# Designing a minibinder for a Pseudomonas transcription regulator

The target is a DeoR/GlpR family DNA-binding transcription regulator from Pseudomonas aeruginosa, possibly just one domain of it.

Target sequence: PPPSGEHENAFQTRMNEHAQEKRAVARYAAGLFGPGDSIFIDTGTTTLLFARELARQSHLTVITNSLLIAGSVGASGNRAFMIGGEYRPESEQNVGALAIEQIARFNAEHAVITVGALNGDGAMDFSIEEAEIARAMIAQARQLTVIADSSKLGRRALFQVFPLSRINRLVVDRKPTGELWEALQQARVEVHEAPLRTPQA

Starting binder sequence: MSKKLRPVMEDTYDWLVEKYKNTDDGEEREELLDMIKRMKKLYKKAIKAGNHSYDREVAALIHKAGREFFRK

Predicted starting complex, target first:
């Protein structure tokens, strides 16, 4: 593939990492939703791919702090609410206290969140401001679906965002094994494995 | 080094090495290599010290690596 521009930022680089796995997870997860659903979607490379898959549908309501996600789903027959706040240009997202305040004014049936790492201690992140956004969305949703490629499984980070017990569904390209699998079972998380290849059509 | 920080630092180091092996971009490769070297040097110092005197520096380096390479 042709090289990106000389100033490709870290978000753009991560879009290309584990891309096949992220696309599989995104495609599978999009199939879990349909007309009439209301969905918070946080900012991340996997959730952006998820939103692009959702944009193939209509009659959804999406609440997001991502300009890219809002633009993708709002360009179709869907409603998109773009949460304002302090703008972060690298990933084109809004964060901070004003964003948190606005999120708190919504209620949605679903939150679809991605993670920096996932292990037995829960969902983990390296960014407090992104963790605050995810927590705010989860607090206002009835169900939580976590989507992540398998490179995030079993990894560690400094900040716990939420425990496994908050997760209703987890969509991954490869089911974990060992201690993480046992922890997910104990937390009663519904684990879905997204095929890297489309099953027979 | 505290028992909570040590496994995070070890995993962050392993994750940086894995990312380095899969990165073709020369500038990013140089940044990853620099972080790997700093992580290794600090880890050895903290382990050799055998106490908590390096915990702040360890946490700061983990934070920096995470923000630079592992944000979602």
């Amino acid at each position: 593939p042709p090289p990106s521009g000389e100033h490709e930022n870290a978000f753009q680089t991560r879009m290309n990492e584990h891309a096949q796995e992220k696309r599989a997870v995104a495609r599978y997860a999009a199939g879990l939703f349909g007309p009439g659903d209301s969905i918070f979607i946080d900012t991340g490379t996997t959730t952006l791919l998820f939103a692009r898959e959702l944009a193939r549908q209509s009659h959804l309501t999406v609440i997001t702090n991502s300009l890219l996600i809002a633009g993708s789903v709002g360009a179709s027959g869907n409603r998109a609410f773009m949460i304002g706040g302090e703008y972060r240009p690298e990933s084109e997202q809004n964060v901070g206290a004003l964003a948190i305040e606005q999120i708190a004014r919504f209620n949605a049936e679903h939150a679809v969140i991605t993670v920096g790492a996932l292990n037995g201690d829960g969902a983990m992140d390296f960014s407090i401001e992104e963790a605050e956004i995810a927590r705010a969305m989860i607090a206002q949703a009835r169900q939580l679906t976590v989507i992540a490629d398998s490179s995030k499984l079993g990894r560690r980070a400094l900040f716990q965002v939420f425990p496994l017990s908050r997760i209703n569904r987890l969509v991954v390209d490869r089911k974990p094994t060992g201690e993480l699998w046992e922890a997910l079972q104990q937390a009663r998380v519904e684990v879905h494995e997204a095929p890297l290849r489309t099953p027979q059509a | 080094m505290s028992k909570k920080l040590r496994p995070v630092m070890e995993d962050t180091y392993d994750w940086l090495v894995e990312k380095y092996k899969n990165t073709d971009d020369g500038e990013e490769r140089e940044e990853l290599l620099d972080m790997i070297k700093r992580m290794k040097k600090l880890y050895k110092k903290a382990i050799k010290a055998g106490n908590h005197s390096y915990d702040r520096e360890v946490a700061a380096l983990i934070h920096k690596a995470g923000r630079e390479f592992f944000r979602k």

Every structure and outcome here reflects a computer model's view of the interface, not a laboratory measurement.

## Design 1: P7->S/F70->D

The incumbent, or best design so far, is the starting binder. Its P7, in helix 1, rests against target R156, and its F70, in helix 3, against target F126. Is complex formation predicted to be favoured or disfavoured by these mutations?

Result: Strongly disfavoured. The model cannot place the binder reliably. A charged aspartate is plausibly a poor partner for the aromatic ring of target F126, though the serine may share the blame.

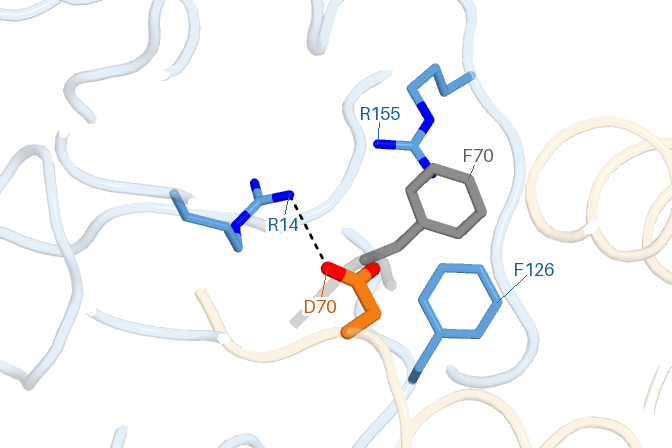
F70->D near target R14, F126 and R155, with the old side chain gray, the new one orange and target residues blue. In every panel, a dashed line is a polar contact in that particular model; a bond that most other predictions lack is treated as absent in the text.

## Design 2: D14->T/R71->H/K72->E

Binder D14 grazes target R155. In the binder's tail, R71 forms a salt bridge with target E130, and K72 with target D42 and D125. If the incumbent acquired these mutations, which way would predicted binding move?

Result: Sharply downward, most likely. No dependable bound structure emerges. Glutamate at binder position 72 would bring negative charge to an acidic site, making it the leading suspect.

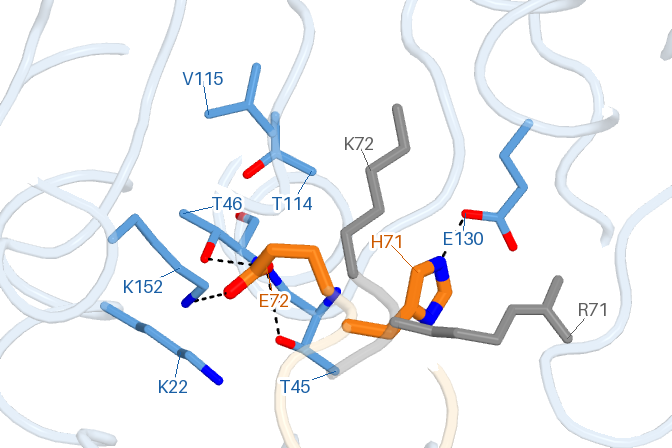
K72->E and R71->H, with target T45, T114, V115 and E130.

## Design 3: P7->A/W15->R/K19->A

Binder P7 touches target R156, binder W15 lies against target F126, K152 and R155, and binder K19 pairs with target E17. Would these mutations damage the modelled interface?

Result: No, predicted binding holds about level, and the incumbent stays. Binder A7 still meets target R156, while binder A19 has no lasting partner. Binder R15 hydrogen-bonds to the backbone of target G116 and leans on target R155 despite their like charges. Gains and losses may cancel.

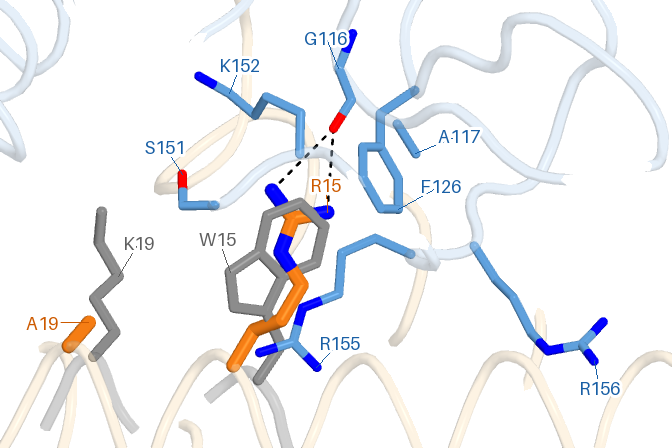
W15->R and K19->A, with target G116, F126, K152 and R155.

## Design 4: F69->L/R71->F

Binder F69 only brushes target R14. Binder R71 hydrogen-bonds to that residue through its backbone and pairs with target E130. Does the model favour or disfavour the complex after these changes?

Result: It heavily disfavours it, leaving the binding arrangement uncertain. Phenylalanine cannot form a salt bridge and may fit these polar surroundings badly, but neither mutation is tested alone.

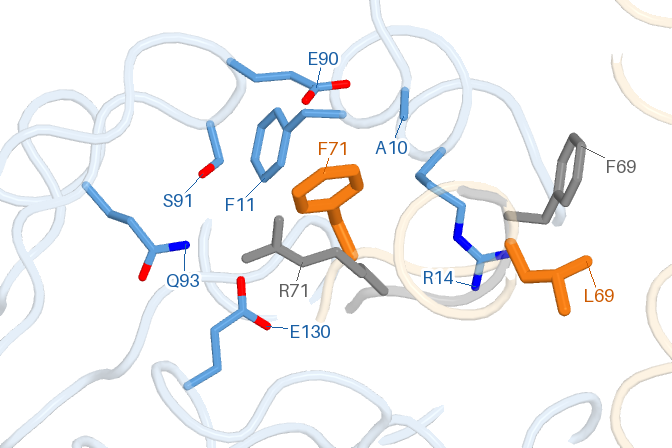
R71->F and F69->L, with target F11, R14, E90 and E130.

## Design 5: W15->R/R67->M

Binder W15 contacts target F126, K152 and R155, while binder R67, in helix 3, hardly reaches target F126. Were the incumbent to take both mutations, where would predicted binding go?

Result: Upward, most likely, and this becomes the incumbent. Binder R15 again bonds to the backbone of target G116. Binder M67 settles against target F126 and S127, and binder I62 now touches target F126 too. Methionine's flexible, nonpolar chain probably suits that ring, although its contribution is not isolated.

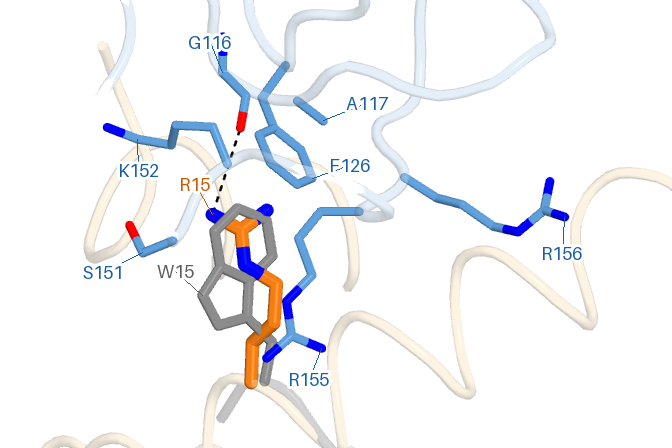
W15->R, with target G116, F126, K152 and R155.

## Design 6: V8->E/D11->W/K72->N

Binder V8 sits against target A157. Binder D11 pairs with target R155 and hydrogen-bonds to the backbone of target R156, while binder K72 engages target D42 and D125. Is this combination expected to harm the interface?

Result: Yes, predicted binding suffers badly, and the binder has no trustworthy placement. Removing charge pairs in both helix 1 and the tail may be too costly, and glutamate is an unpromising neighbour for target A157.

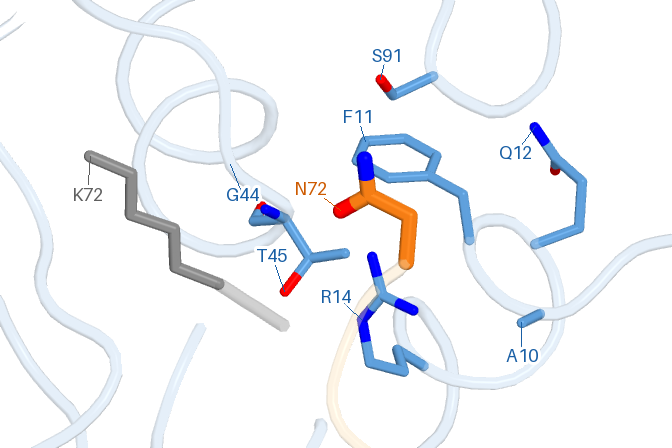
K72->N, with the variant laid onto the earlier design's pose, near target F11, R14, G44 and T45.

## Design 7: P7->E/G66->Y

Binder P7 meets target R156, and binder G66, in helix 3, makes glancing contact with target F126. Is association predicted to be favoured or disfavoured by this pair?

Result: Greatly disfavoured, with no convincing model of the complex. Glutamate could in principle complement target R156, so suspicion falls on tyrosine, which may need more room than glycine leaves.

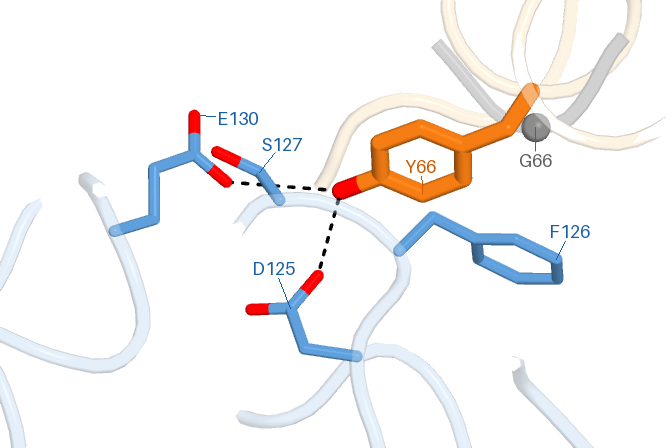
G66->Y, with target D125, F126, S127 and E130.

## Design 8: M67->H/E68->L

Binder M67 lies against target F126 and S127, and binder E68 skims target A10. Suppose the incumbent takes these mutations: which way does computed binding shift?

Result: Downward, most likely. Binder H67 keeps no consistent contact, binder L68 still only skims target A10, and a salt bridge between binder R71 and target E90 disappears. The more rigid, polar histidine seems unable to reproduce methionine's packing.

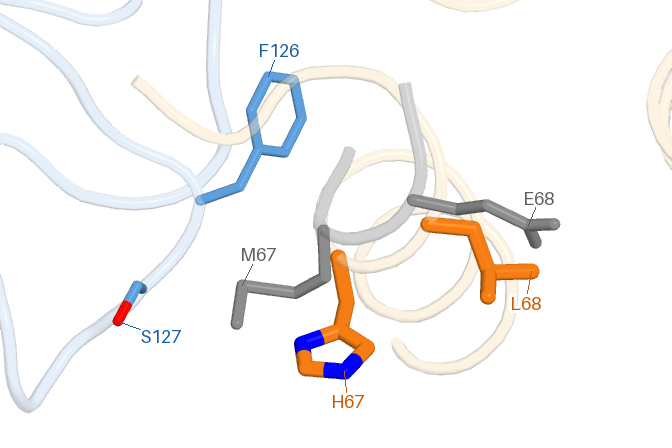
M67->H and E68->L, with target F126 and S127.

## Design 9: V8->W/T12->I

In helix 1, binder V8 touches target A157, and binder T12 is at the edge of target F126. Would enlarging both damage the modelled interface?

Result: Yes, predicted binding suffers greatly. Binder W8 contacts target R156 instead, binder I12 reaches target F126, and binder R15 gains a hydrogen bond to the backbone of target R156. However, binder P7 leaves target R156, and binder I62 loses target F126 and L158. The added bulk may push existing contacts apart.

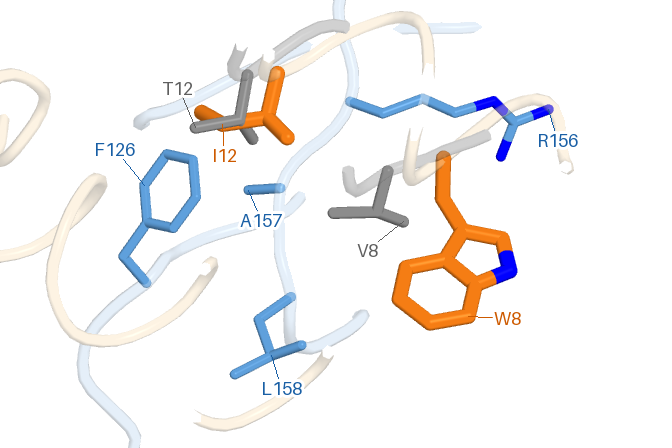
V8->W and T12->I, with target F126, R156, A157 and L158.

## Design 10: P7->K/K19->Q/R71->G

Binder P7 rests on target R156, and binder K19 pairs with target E17. Binder R71 bridges target E90 and E130 but sits near the like-charged target R14. Do the predictions favour or disfavour complex formation with these mutations?

Result: They favour it, and the incumbent takes all three. Binder K7 lies along target R156 despite their shared charge, and binder Q19 stays against target E17. Binder G71 keeps the backbone hydrogen bond to target R14 and binder M67 gains one, while binder H63 loses target L158.

Glycine may relieve repulsion and let the tail settle, though credit cannot be apportioned. The salt bridges of binder R71 appear dispensable, so their loss alone is a weak explanation for designs 2 and 4.

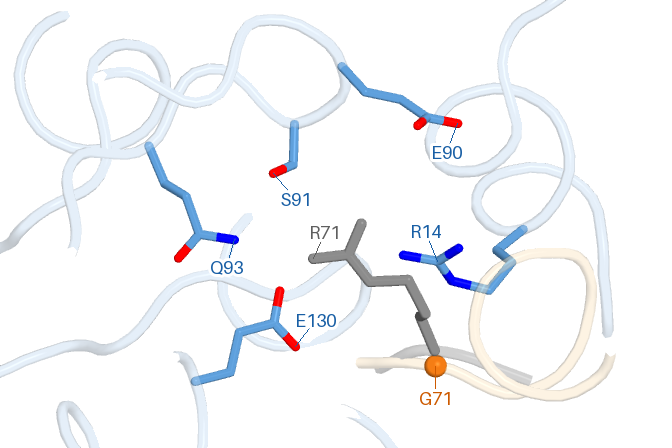
R71->G, with target R14, E90 and E130.

## Design 11: D11->V/A59->R

Binder D11 forms a salt bridge with target R155 and a hydrogen bond to the backbone of target R156. Binder A59 lightly touches target L158. With these substitutions, where would the incumbent's predicted binding head?

Result: Steeply downward, most likely. Binder V11 touches both arginines but makes neither polar bond, binder R59 remains peripheral, and binder Q19 loses target E17. The pattern suggests that this basic patch needs aspartate's charge and hydrogen bonding as well as surface contact.

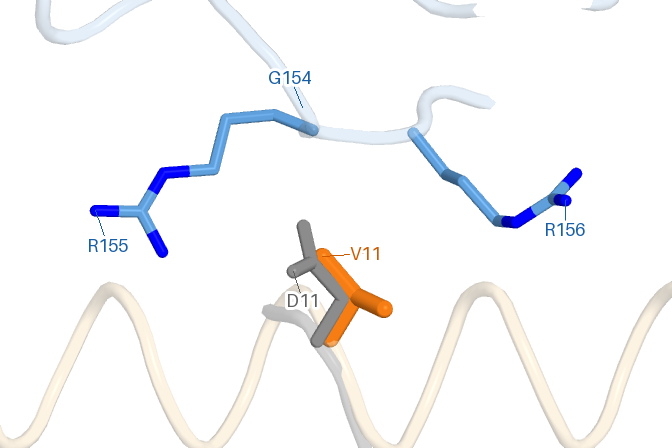
D11->V, with target G154, R155 and R156.

## Design 12: Q19->M/I62->V

Binder Q19 adjoins target E17, and binder I62 sits against target F126 and L158. Are these changes predicted to hurt the interface?

Result: No, predicted binding stays about the same, and the incumbent remains. Both new residues keep their predecessors' partners. Valine apparently preserves enough nonpolar surface, and binder position 19 seems tolerant.

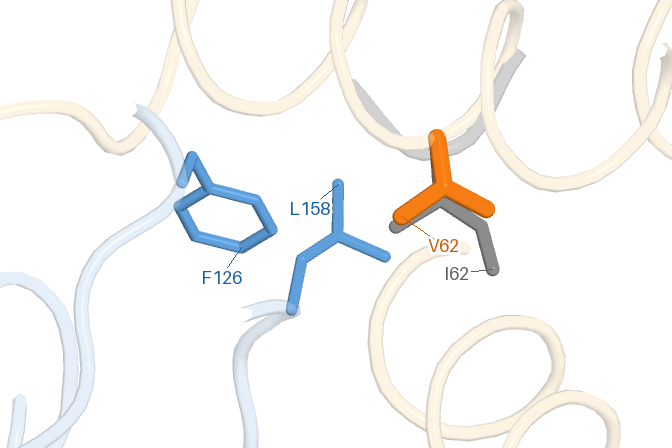
I62->V, with target F126 and L158.

## Design 13: E28->K/F70->L

Binder E28, in helix 2, lies near the similarly negative target E17, and binder F70 contacts target F126. Is the modelled complex favoured or disfavoured by this pair?

Result: Neither; it fares about the same, so the incumbent stays. Binder K28 touches target T13 and pairs with target E17, and binder L70 still meets target F126. Binder H63 gains target S127, but binder M67 loses target F126 and binder K72 loses packing against target E130. These losses may offset the new salt bridge.

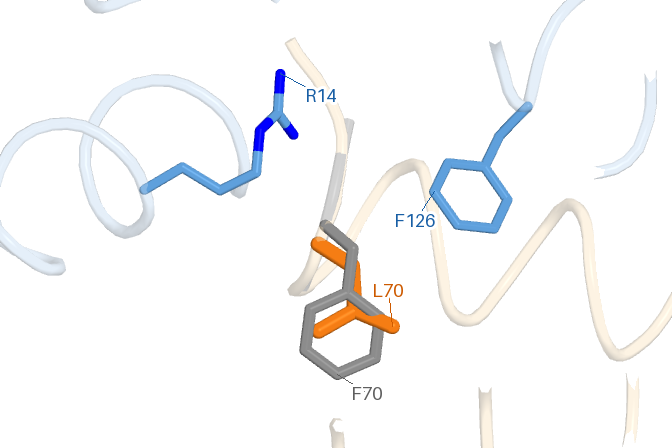
F70->L, with target R14 and F126.

## Design 14: R15->K/E18->L

Binder R15 hydrogen-bonds to the backbone of target G116 and flanks target R155, which pairs with binder E18. If both are replaced, which direction does predicted binding take?

Result: Far downward, most likely. The model finds no reliable way to seat the binder. Leucine removes an acid that may balance the neighbouring positive charges, and lysine may not reproduce arginine's reach and hydrogen bonding.

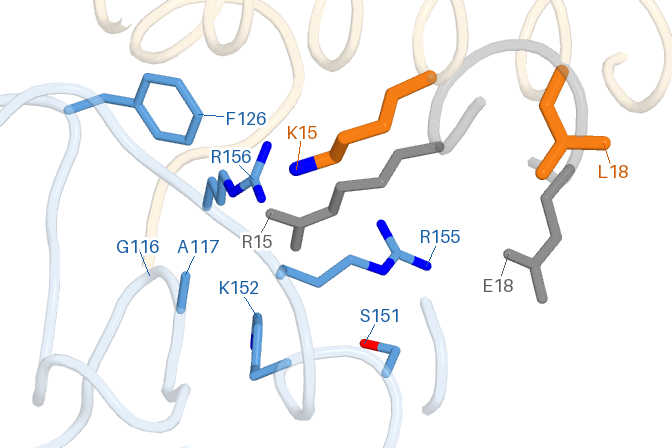
R15->K and E18->L, with target G116, F126, K152 and R155.

## Design 15: E18->P/F69->L/F70->H

Binder E18 pairs with target R155, binder F69 grazes target R14, and binder F70 lies against target F126. Would this set damage the predicted interface?

Result: Yes, severely; the binder's position becomes uncertain. Proline removes the salt bridge and may distort helix 1, while histidine offers a more polar face to target F126. F69->L also appears in design 4, so it too remains a suspect.

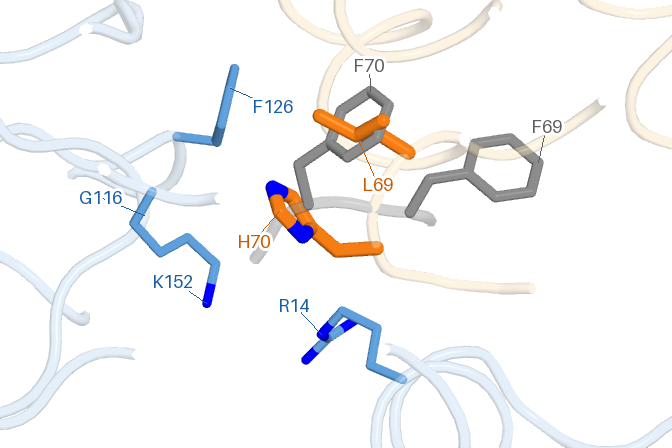
F70->H and F69->L, with the variant laid onto the earlier design's pose, near target R14, G116, F126 and K152.

## Design 16: E28->V/F70->L

Binder E28 still faces the like charge of target E17, and binder F70 touches target F126. Is complex formation expected to be favoured or disfavoured by these mutations?

Result: Favoured, and both pass into the incumbent. Binder V28 rests against target T13, and binder L70 keeps target F126. New hydrogen bonds join binder T23 to target E17 and binder R15 to the backbone of target R156. Binder M67 loses target F126, and binder G71 its bond to target R14.

Design 13 differs only at binder position 28, so valine outperforms lysine here. Both remove the repulsion, but compact valine may fit better and leave target E17 available to binder T23.

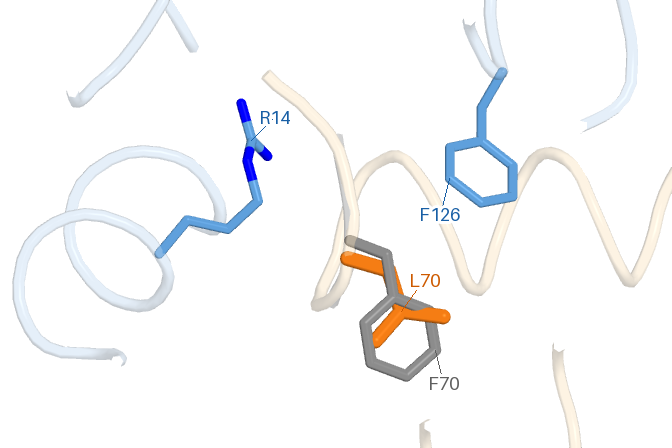
F70->L, with target R14 and F126.

## Design 17: E68->W/K72->Q

Binder E68 skirts target A10, T13 and R14. Binder K72 pairs with target D42 and D125, bonds backbone to backbone with target T45, and nestles among target T114, V115 and E130. If the incumbent acquired these mutations, which way would modelled binding move?

Result: A long way downward, most likely. Binder W68 meets target R14 and binder L70 gains target G116, but binder Q72 leaves the acidic site for target S91. Binder T23 loses target E17, and binder M67 loses target S127. Without its positive side chain, the tail probably loses its anchor.

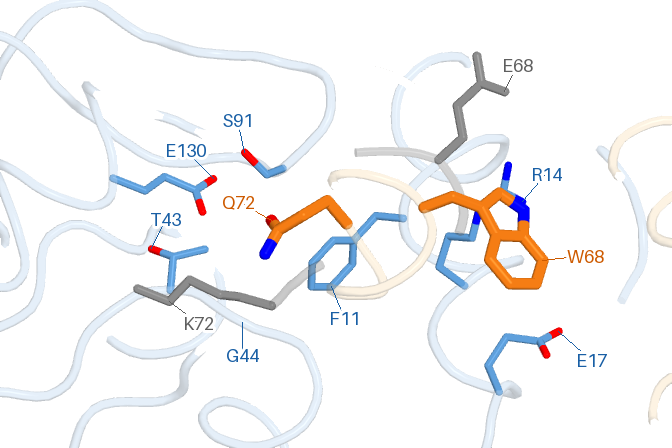
K72->Q and E68->W, with the old binder laid onto the new pose, near target R14, T43, S91 and E130.

## What this target wants from a binder

The best overall is design 16, which carries P7->K/W15->R/K19->Q/E28->V/R67->M/F70->L/R71->G. It is predicted to bind far better than the start, with a confidently modelled interface.

Final binder sequence: MSKKLRKVMEDTYDRLVEQYKNTDDGEVREELLDMIKRMKKLYKKAIKAGNHSYDREVAALIHKAGMEFLGK

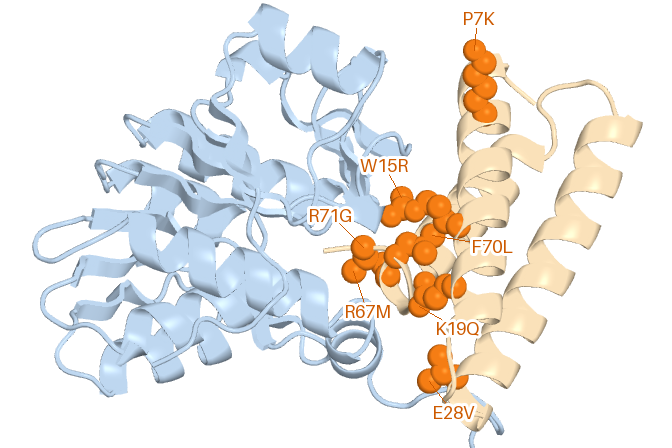
The final complex, with the target pale blue, the binder pale orange and side chains that differ from the start as orange spheres.

The predictions favour keeping binder K72 beside target D42 and D125, and the binder acids D11 and E18 beside target R155. Every design replacing one of these fares far worse, though always with other mutations present. Arginine at binder position 15 suits the backbone of target G116 and R156.

Around target F126, S127 and L158, the predictions favour nonpolar binder side chains: isoleucine or valine at 62, methionine at 67, and leucine or phenylalanine at 70. Compact valines suit binder position 8, against target A157, and position 28, against target T13. Glycine serves at binder position 71, while positions 7 and 19 accept several residues.

Within the limits of these combined mutations, the predictions argue against large aromatics at binder positions 8 and 66, polar replacements at 67 and 70, proline within helix 1, and giving up the charge pairs at 11, 18 and 72.